# An antibody Fv against a Kytococcus acetyltransferase

This site asks a binder to cover greasy side chains while satisfying the charges beside them. Its strands and adjoining loops mix valine and leucine with arginine, aspartate and glutamate, and burying a charge without a partner is costly. The target is a predicted acetyltransferase from Kytococcus, possibly a single domain of it. All structures and binding effects here are computed predictions, not measurements.

Target: MSEVTIRSNPETSRYEALLDGEVVGLADYRLAGQTMEITHTETDAGHQGQGIAGQVVRTALDDARSKGLSVIPTCPYVENWISEHPDYQDLLAEKR

Starting design: VH: QVQLQESGPGLVAPSQSLSITCTVSGFSLESYRVNWVRQPPGKGLEWLGMIAIGGTANYNSALKSRLSISKDNSKSQVFLKMNSLHTDDTARYYCARDDHHGIDYWGQGTTLTVSS VL: DIVLTQSPASLSASVGETVTITCRASGNISFLLAWYQQKQGKSPQLLVYYTSNLADGVPSRFSGSGSGTQYSLKINSLQPDDFGSYYCQHLLRFPRTFGGGTKLEIK

Folding the sequences together gives this model.
Amino acid sequence: MSEVTIRSNPETSRYEALLDGEVVGLADYRLAGQTMEITHTETDAGHQGQGIAGQVVRTALDDARSKGLSVIPTCPYVENWISEHPDYQDLLAEKR
Amino acid sequence: QVQLQESGPGLVAPSQSLSITCTVSGFSLESYRVNWVRQPPGKGLEWLGMIAIGGTANYNSALKSRLSISKDNSKSQVFLKMNSLHTDDTARYYCARDDHHGIDYWGQGTTLTVSS
Amino acid sequence: DIVLTQSPASLSASVGETVTITCRASGNISFLLAWYQQKQGKSPQLLVYYTSNLADGVPSRFSGSGSGTQYSLKINSLQPDDFGSYYCQHLLRFPRTFGGGTKLEIK
């Protein structure tokens, strides 16, 4: 099995999962000040069930932490993922 | 209400320059990208360019030497400029909000006619 | 640049019919494709994003599919309001080119 790699694509404001050079998953985001809002995740229909979305989300959150950003998980998948991973809950932006 | 409204000169002579202003409301230019798209009469859509949240623009490859896109976040305005107009530039010009996975809100467009 | 070729360029159909419009890309665009509808005299509207996700308010009789370089928009049980032009656009990289369009006319 070829391995999935995750890359940041700031030109298009998304994180991309790559398999054999092809995009097989993504997380779209918006940056506003010190906050990364993760708005949408998608996994290619032919690659679902392989943990790709979780890998994309983990990379995006790790990158946000390294850059000192807080996170707004507007995407329901990301919100649920964070709720299941306590070590990432400190990233959540303060809600109003 | 998300709204985009284009304002331009309507009629311009060949070799002159075009300036169109897109005024947006209901969203912040600090949070969303904006595309410019044109449509010649009876023809299809042509992507012209996009201005990113940080103000960097990307352009249609064939038109890049003649195009400039900029914005003023405080005025909620995006600007399209095109130099060296030709009659083939006659079209309806749209500005439109980009939600990263598509162009989700479009202005009504403004018609530019390039004619002597 | 990635070129998108739509087929057919025009199509006549009756209310109640099912039609399929295709979009072929000159290179792999990895599901990163949107579809737009433009009714006569109106601005375009987003129908489908990332191949198969319906935009808000779009009826379920619209569906998108495809992978790699081949993508389709299917419209079941055509309604009078569905006649107009349809455009695909890729979202892989810049420039974000459109297809040439498909005009759907009432028979």

Numbering runs sequentially along each chain, with no antibody scheme applied. Binder residues are labelled heavy or light.

At the start, heavy Tyr32 hydrogen-bonds to target Arg30, with which heavy Asp99 forms a salt bridge. Light CDR-L1 and CDR-L2 lie across the strands, and CDR-L3 meets target Arg14. Each step modifies the incumbent, the best design so far, and is compared with it.

## CDR-H1 and the loops around it

Step 1. Following heavy Glu30 to Tyr, the complex shows essentially unchanged predicted binding. The glutamate only grazes target Leu31, and the tyrosine finds no lasting partner, so the position appears peripheral. Glu30 stays.

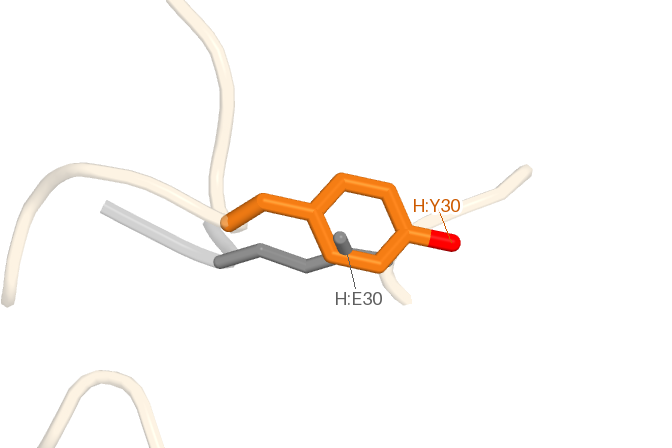
Heavy Glu30 to Tyr, with no target residue near enough to draw; close-ups show old side chains in gray, new ones in orange and target residues in blue. Throughout, dashed lines are the polar contacts of just the one model drawn; the description keeps to bonds found in a majority of the models.

Step 2. For the binder carrying heavy Tyr32 to Trp, light Leu32 to Phe and light Leu91 to Phe, predicted association is strongly disfavored. Trp32 still lies against target Arg30 but loses the hydrogen bond, and light Phe91 loses the backbone bond to target Arg14. Light Phe32 extends from target Val23 to Arg14 and Leu26. Added bulk may disturb the polar contacts, though no single substitution can be blamed. None is kept.

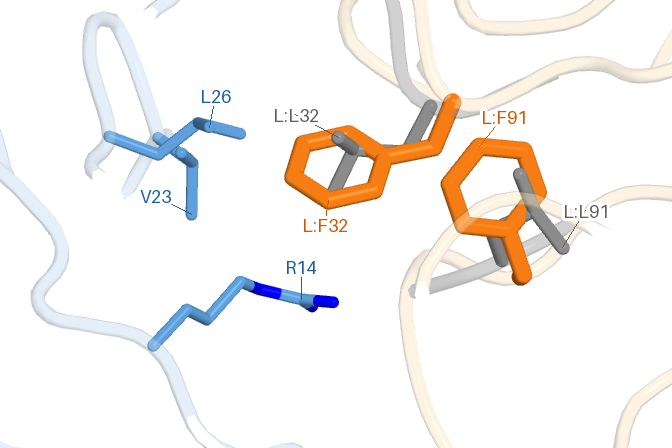
Light Leu32 to Phe and Leu91 to Phe, with target Arg14, Val23 and Leu26.

Step 3. The variant with heavy Ser31 to Ile, Thr56 to Ser and Asn58 to His is predicted to bind better. Where serine hardly reaches target Arg30, isoleucine rests against it and Ala32, plausibly covering the arginine's nonpolar stem. Heavy His58 settles against target Glu11, which asparagine only brushed, while position 56 has no stable contact in either form. The credit cannot be divided, and all three enter the incumbent.

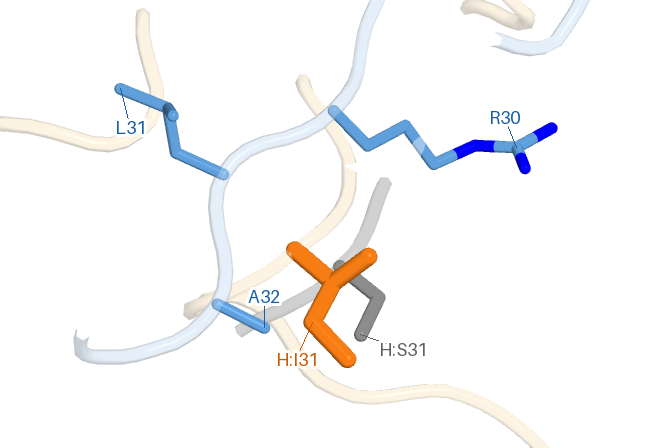
Heavy Ser31 to Ile, with target Arg30, Leu31 and Ala32.

Step 4. Following heavy Ile31 to Phe, light Asn28 to Tyr and light Phe31 to Leu, predicted binding is severely impaired. The variant cannot be placed reliably, so its contacts are unknown. In the incumbent, heavy Ile31 covers target Arg30 and Ala32, light Asn28 hydrogen-bonds to target Glu22, and light Phe31 spans target Val23, Val24, Leu26, Glu42 and Asp44. Leucine may be too small for that patch, but any of the changes could be responsible. All are dropped.

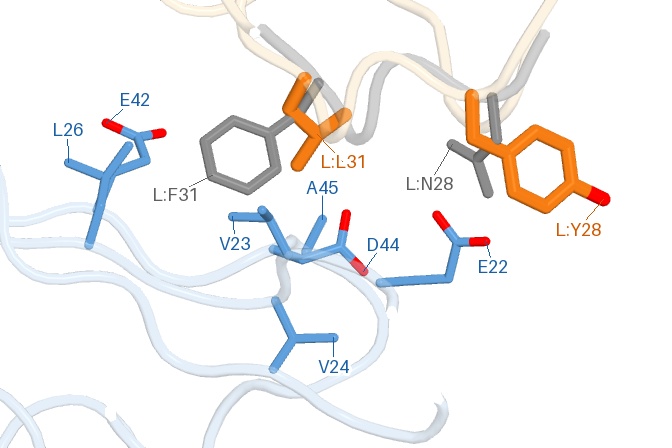
Light Phe31 to Leu and Asn28 to Tyr, laid onto the earlier design's pose near target Glu22, Val23, Val24, Leu26, Glu42 and Asp44.

## CDR-L3 and CDR-H3

Step 5. With light Leu92 to Val, predicted association is on par with the incumbent. The backbone hydrogen bond to target Arg14 fades to a slight touch. Elsewhere contacts are traded: heavy Ser56 gains a bond to target Glu11, for example, while heavy His58 stops resting on it. These shifts may offset one another. Leu92 remains.

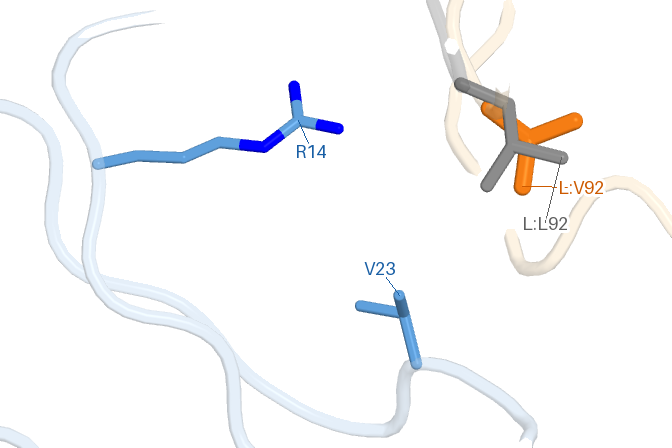
Light Leu92 to Val, with target Arg14 and Val23.

Step 6. The heavy His100 to Tyr variant is expected to bind about equally. Histidine lies against target Asp28 and Arg30 and hydrogen-bonds to the backbone of Tyr29. Tyrosine keeps the Arg30 contact and reaches target Ser13 instead of the others, suggesting that a ring here has more than one acceptable seat. His100 is retained.

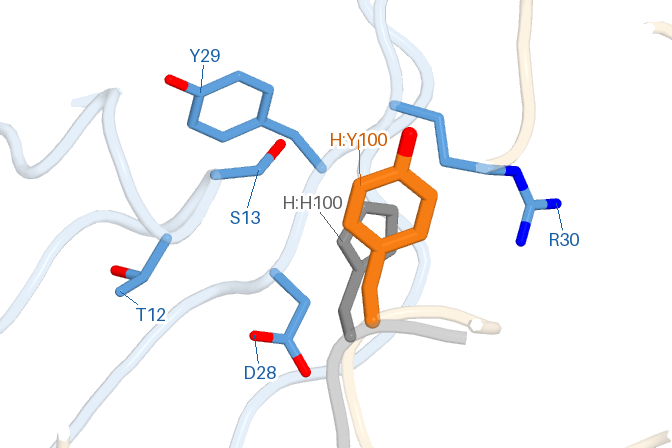
Heavy His100 to Tyr, with target Ser13, Asp28, Tyr29 and Arg30.

## The heavy-chain rim and nearby light-chain positions

Step 7. Following heavy Ile53 to Ala, the complex shows improved predicted binding. Isoleucine only skims target Leu31, alanine makes no persistent contact, and heavy Arg33 loses a bond to the backbone of target Glu11. The contacts do not explain the gain. Ala53 joins the incumbent.

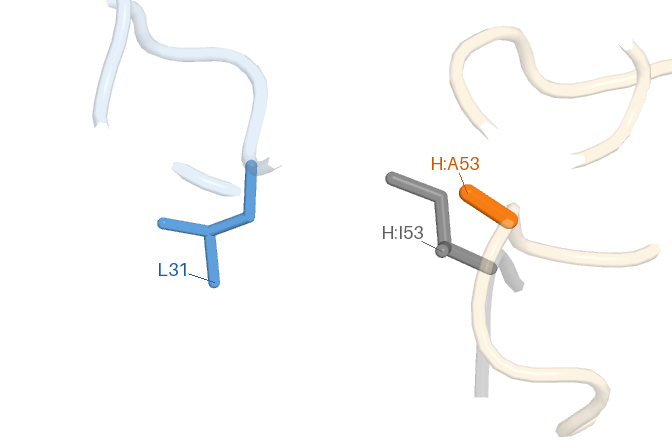
Heavy Ile53 to Ala, with target Leu31.

Step 8. For the binder carrying heavy Tyr32 to Ala, light Tyr49 to Phe and light Leu91 to Ile, predicted association is disfavored. Light Ile91 preserves the backbone bond to target Arg14, and light Phe49 sits more fully against target His40. However, heavy Ala32 no longer reaches target Arg30, and heavy Ile31 comes off it too. Uncovering that arginine is a plausible cause, although it is not tested alone. The incumbent stands.

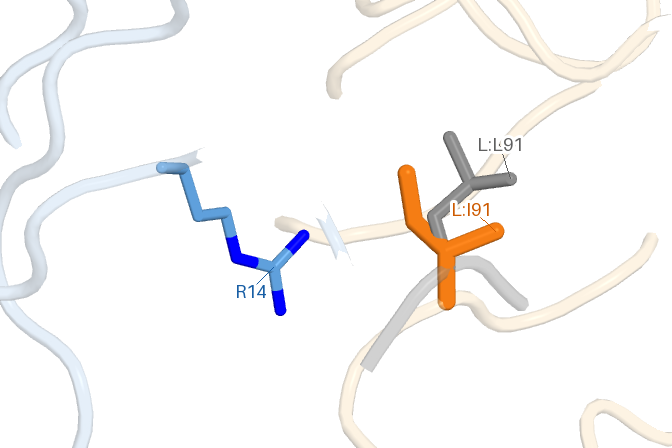
Light Leu91 to Ile, with target Arg14.

Step 9. The heavy Arg33 to Pro variant is predicted to bind better. Arginine's hydrogen bond to the backbone of target Thr12 disappears, and proline has no stable target contact. Heavy Tyr32 regains its bond to target Arg30, while heavy His100 leaves Arg30 and light Phe94 leaves target Glu11. Proline restricts the backbone and may hold the neighbouring tyrosine in a useful orientation. Pro33 is carried forward.

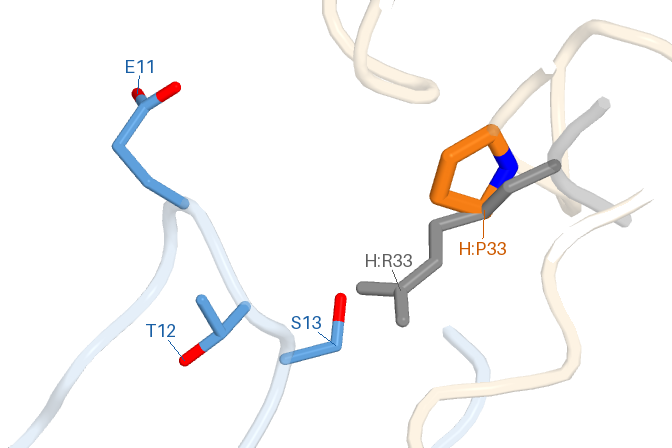
Heavy Arg33 to Pro, with target Glu11, Thr12 and Ser13.

Step 10. Following heavy Glu30 to Gln, modelled binding is about the same. Both side chains just brush target Leu31. Together with the earlier tyrosine, this suggests that neither charge nor ring shape matters much here. Glu30 stays.

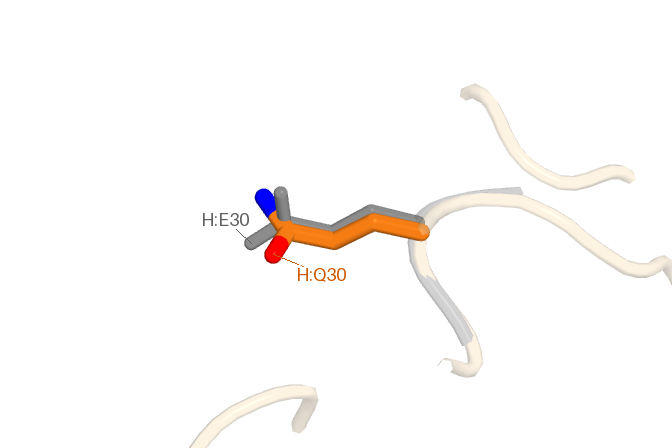
Heavy Glu30 to Gln, with no target residue near enough to draw.

## The Glu11–Arg14 segment

Step 11. With light Arg96 to Tyr, predicted association roughly matches the incumbent. Arginine rests on target Thr12 but puts a positive charge near target Arg14. Tyrosine removes that charge and most of the Thr12 contact, so lost packing may cancel any relief from repulsion. Arg96 is retained.

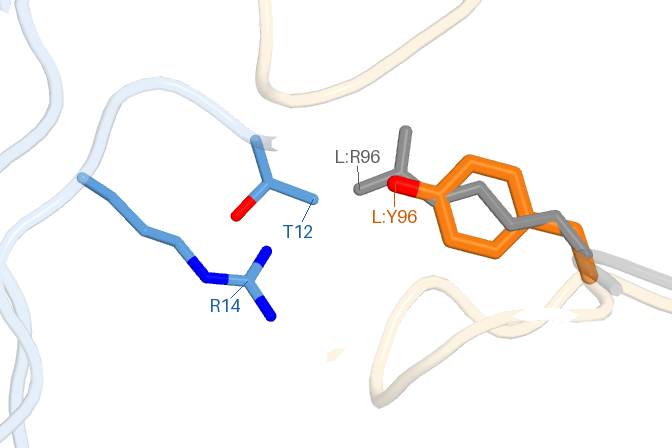
Light Arg96 to Tyr, with target Thr12 and Arg14.

Step 12. The heavy Ser56 to Tyr variant is expected to bind worse. In this incumbent, serine hydrogen-bonds to target Glu11, whereas tyrosine makes no lasting contact. Both carry a hydroxyl, but the long ring presumably holds it out of position for the carboxylate. Ser56 stays.

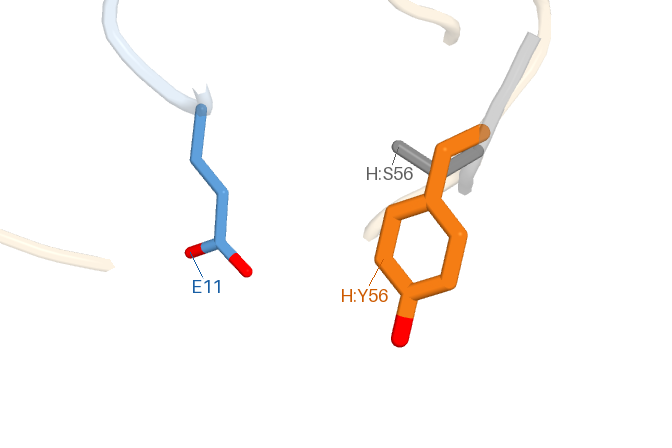
Heavy Ser56 to Tyr, with target Glu11.

## The light-chain loops

Step 13. Following light Ser30 to Asn, predicted binding is greatly impaired. Serine sits against target Val23 and hydrogen-bonds to its backbone, while the asparagine variant yields no trustworthy placement. Such a close approach to a strand may leave no room for the larger amide. Ser30 remains.

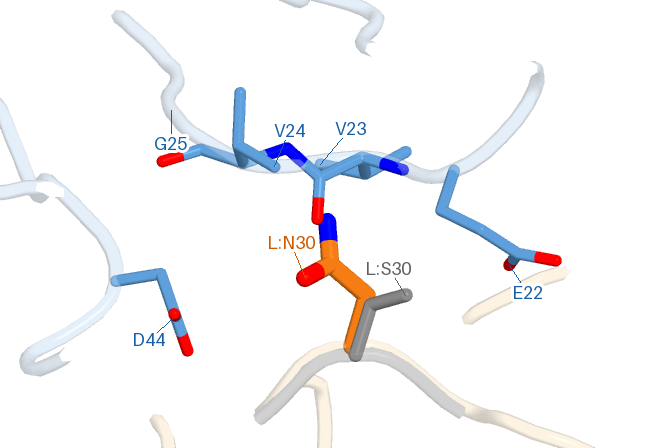
Light Ser30 to Asn, laid onto the earlier design's pose near target Glu22, Val23, Val24, Gly25 and Asp44.

Step 14. For the binder carrying light Arg93 to Lys, predicted association is level with the incumbent. Neither residue engages the target steadily, and the positive charge is conserved. Arg93 is kept.

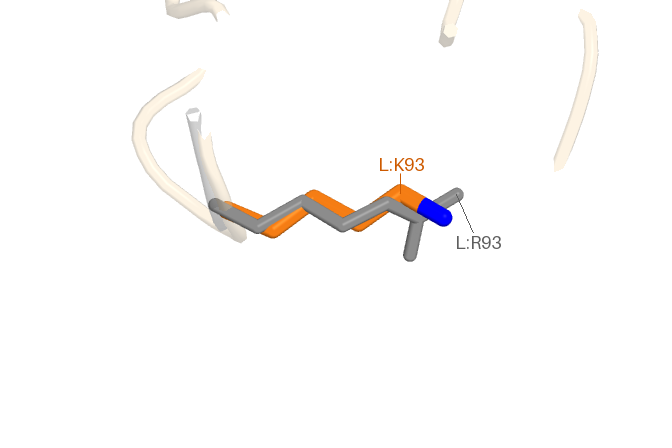
Light Arg93 to Lys, with no target residue near enough to draw.

Step 15. The light Tyr50 to Arg variant is predicted to bind far worse. Tyrosine covers target Leu26, Asp28, His40 and Glu42 and hydrogen-bonds to Asp28. With arginine, the binding geometry is too uncertain to read. Although nearby acids could pair with a cation, a flexible chain probably cannot replace the flat ring and its well-placed hydroxyl. Tyr50 stays.

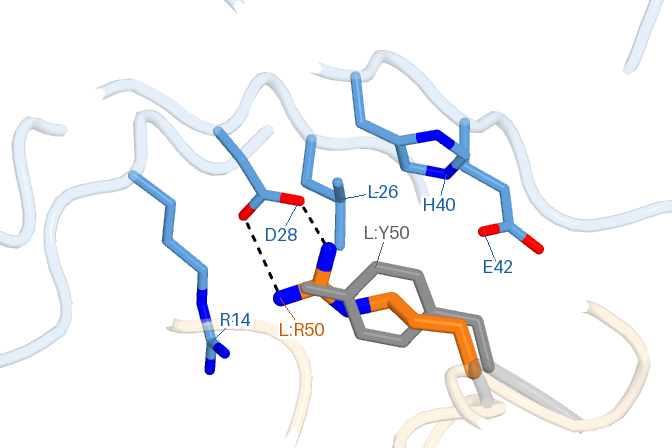
Light Tyr50 to Arg, with target Arg14, Leu26, Asp28, His40 and Glu42.

## The interface as a whole

The best design is the one from step 9, carrying heavy Ser31 to Ile, Arg33 to Pro, Ile53 to Ala, Thr56 to Ser and Asn58 to His. Its interface is modelled with confidence, and it is predicted to bind far better than the start.

Final design: VH: QVQLQESGPGLVAPSQSLSITCTVSGFSLEIYPVNWVRQPPGKGLEWLGMIAAGGSAHYNSALKSRLSISKDNSKSQVFLKMNSLHTDDTARYYCARDDHHGIDYWGQGTTLTVSS VL: DIVLTQSPASLSASVGETVTITCRASGNISFLLAWYQQKQGKSPQLLVYYTSNLADGVPSRFSGSGSGTQYSLKINSLQPDDFGSYYCQHLLRFPRTFGGGTKLEIK

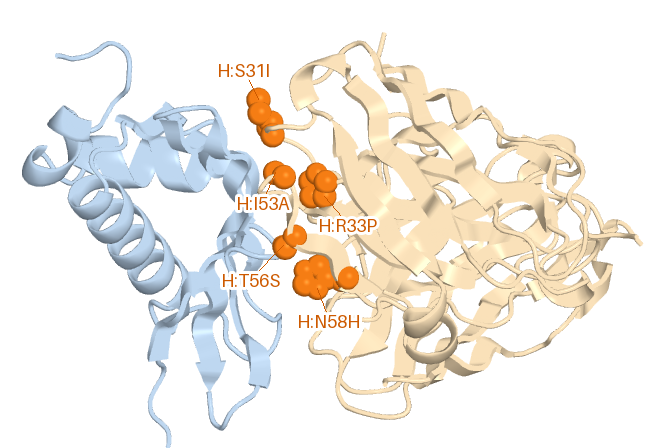
The whole final complex, with the target pale blue, the binder pale orange and side chains that differ from the start as orange spheres.

On the strand face, the predictions favor light Tyr50, with its ring over target Leu26 and its bond to Asp28, and a small hydroxyl at light 30 against the target Val23 backbone. Light Phe31 supplies broad aromatic cover, while the amides of light Asn28 and Asn53 meet target Glu22 and Glu42. The backbones of light Leu91 and Leu92 hold target Arg14.

Around target Arg30, the predictions favor an acid at heavy 99, tyrosine at heavy 32 and hydrophobic cover from heavy Ile31, although none is tested alone. Target Glu11 is served by compact hydrogen-bond donors, heavy Ser56 and His58. Proline at heavy 33 and alanine at heavy 53 improve predicted binding without steady contacts of their own.

Heavy 30 and 100 and light 92, 93 and 96 tolerate the substitutions tried. The predictions argue against asparagine at light 30, arginine at light 50 and tyrosine at heavy 56, and, less directly, against replacing heavy Tyr32 or shrinking light Phe31.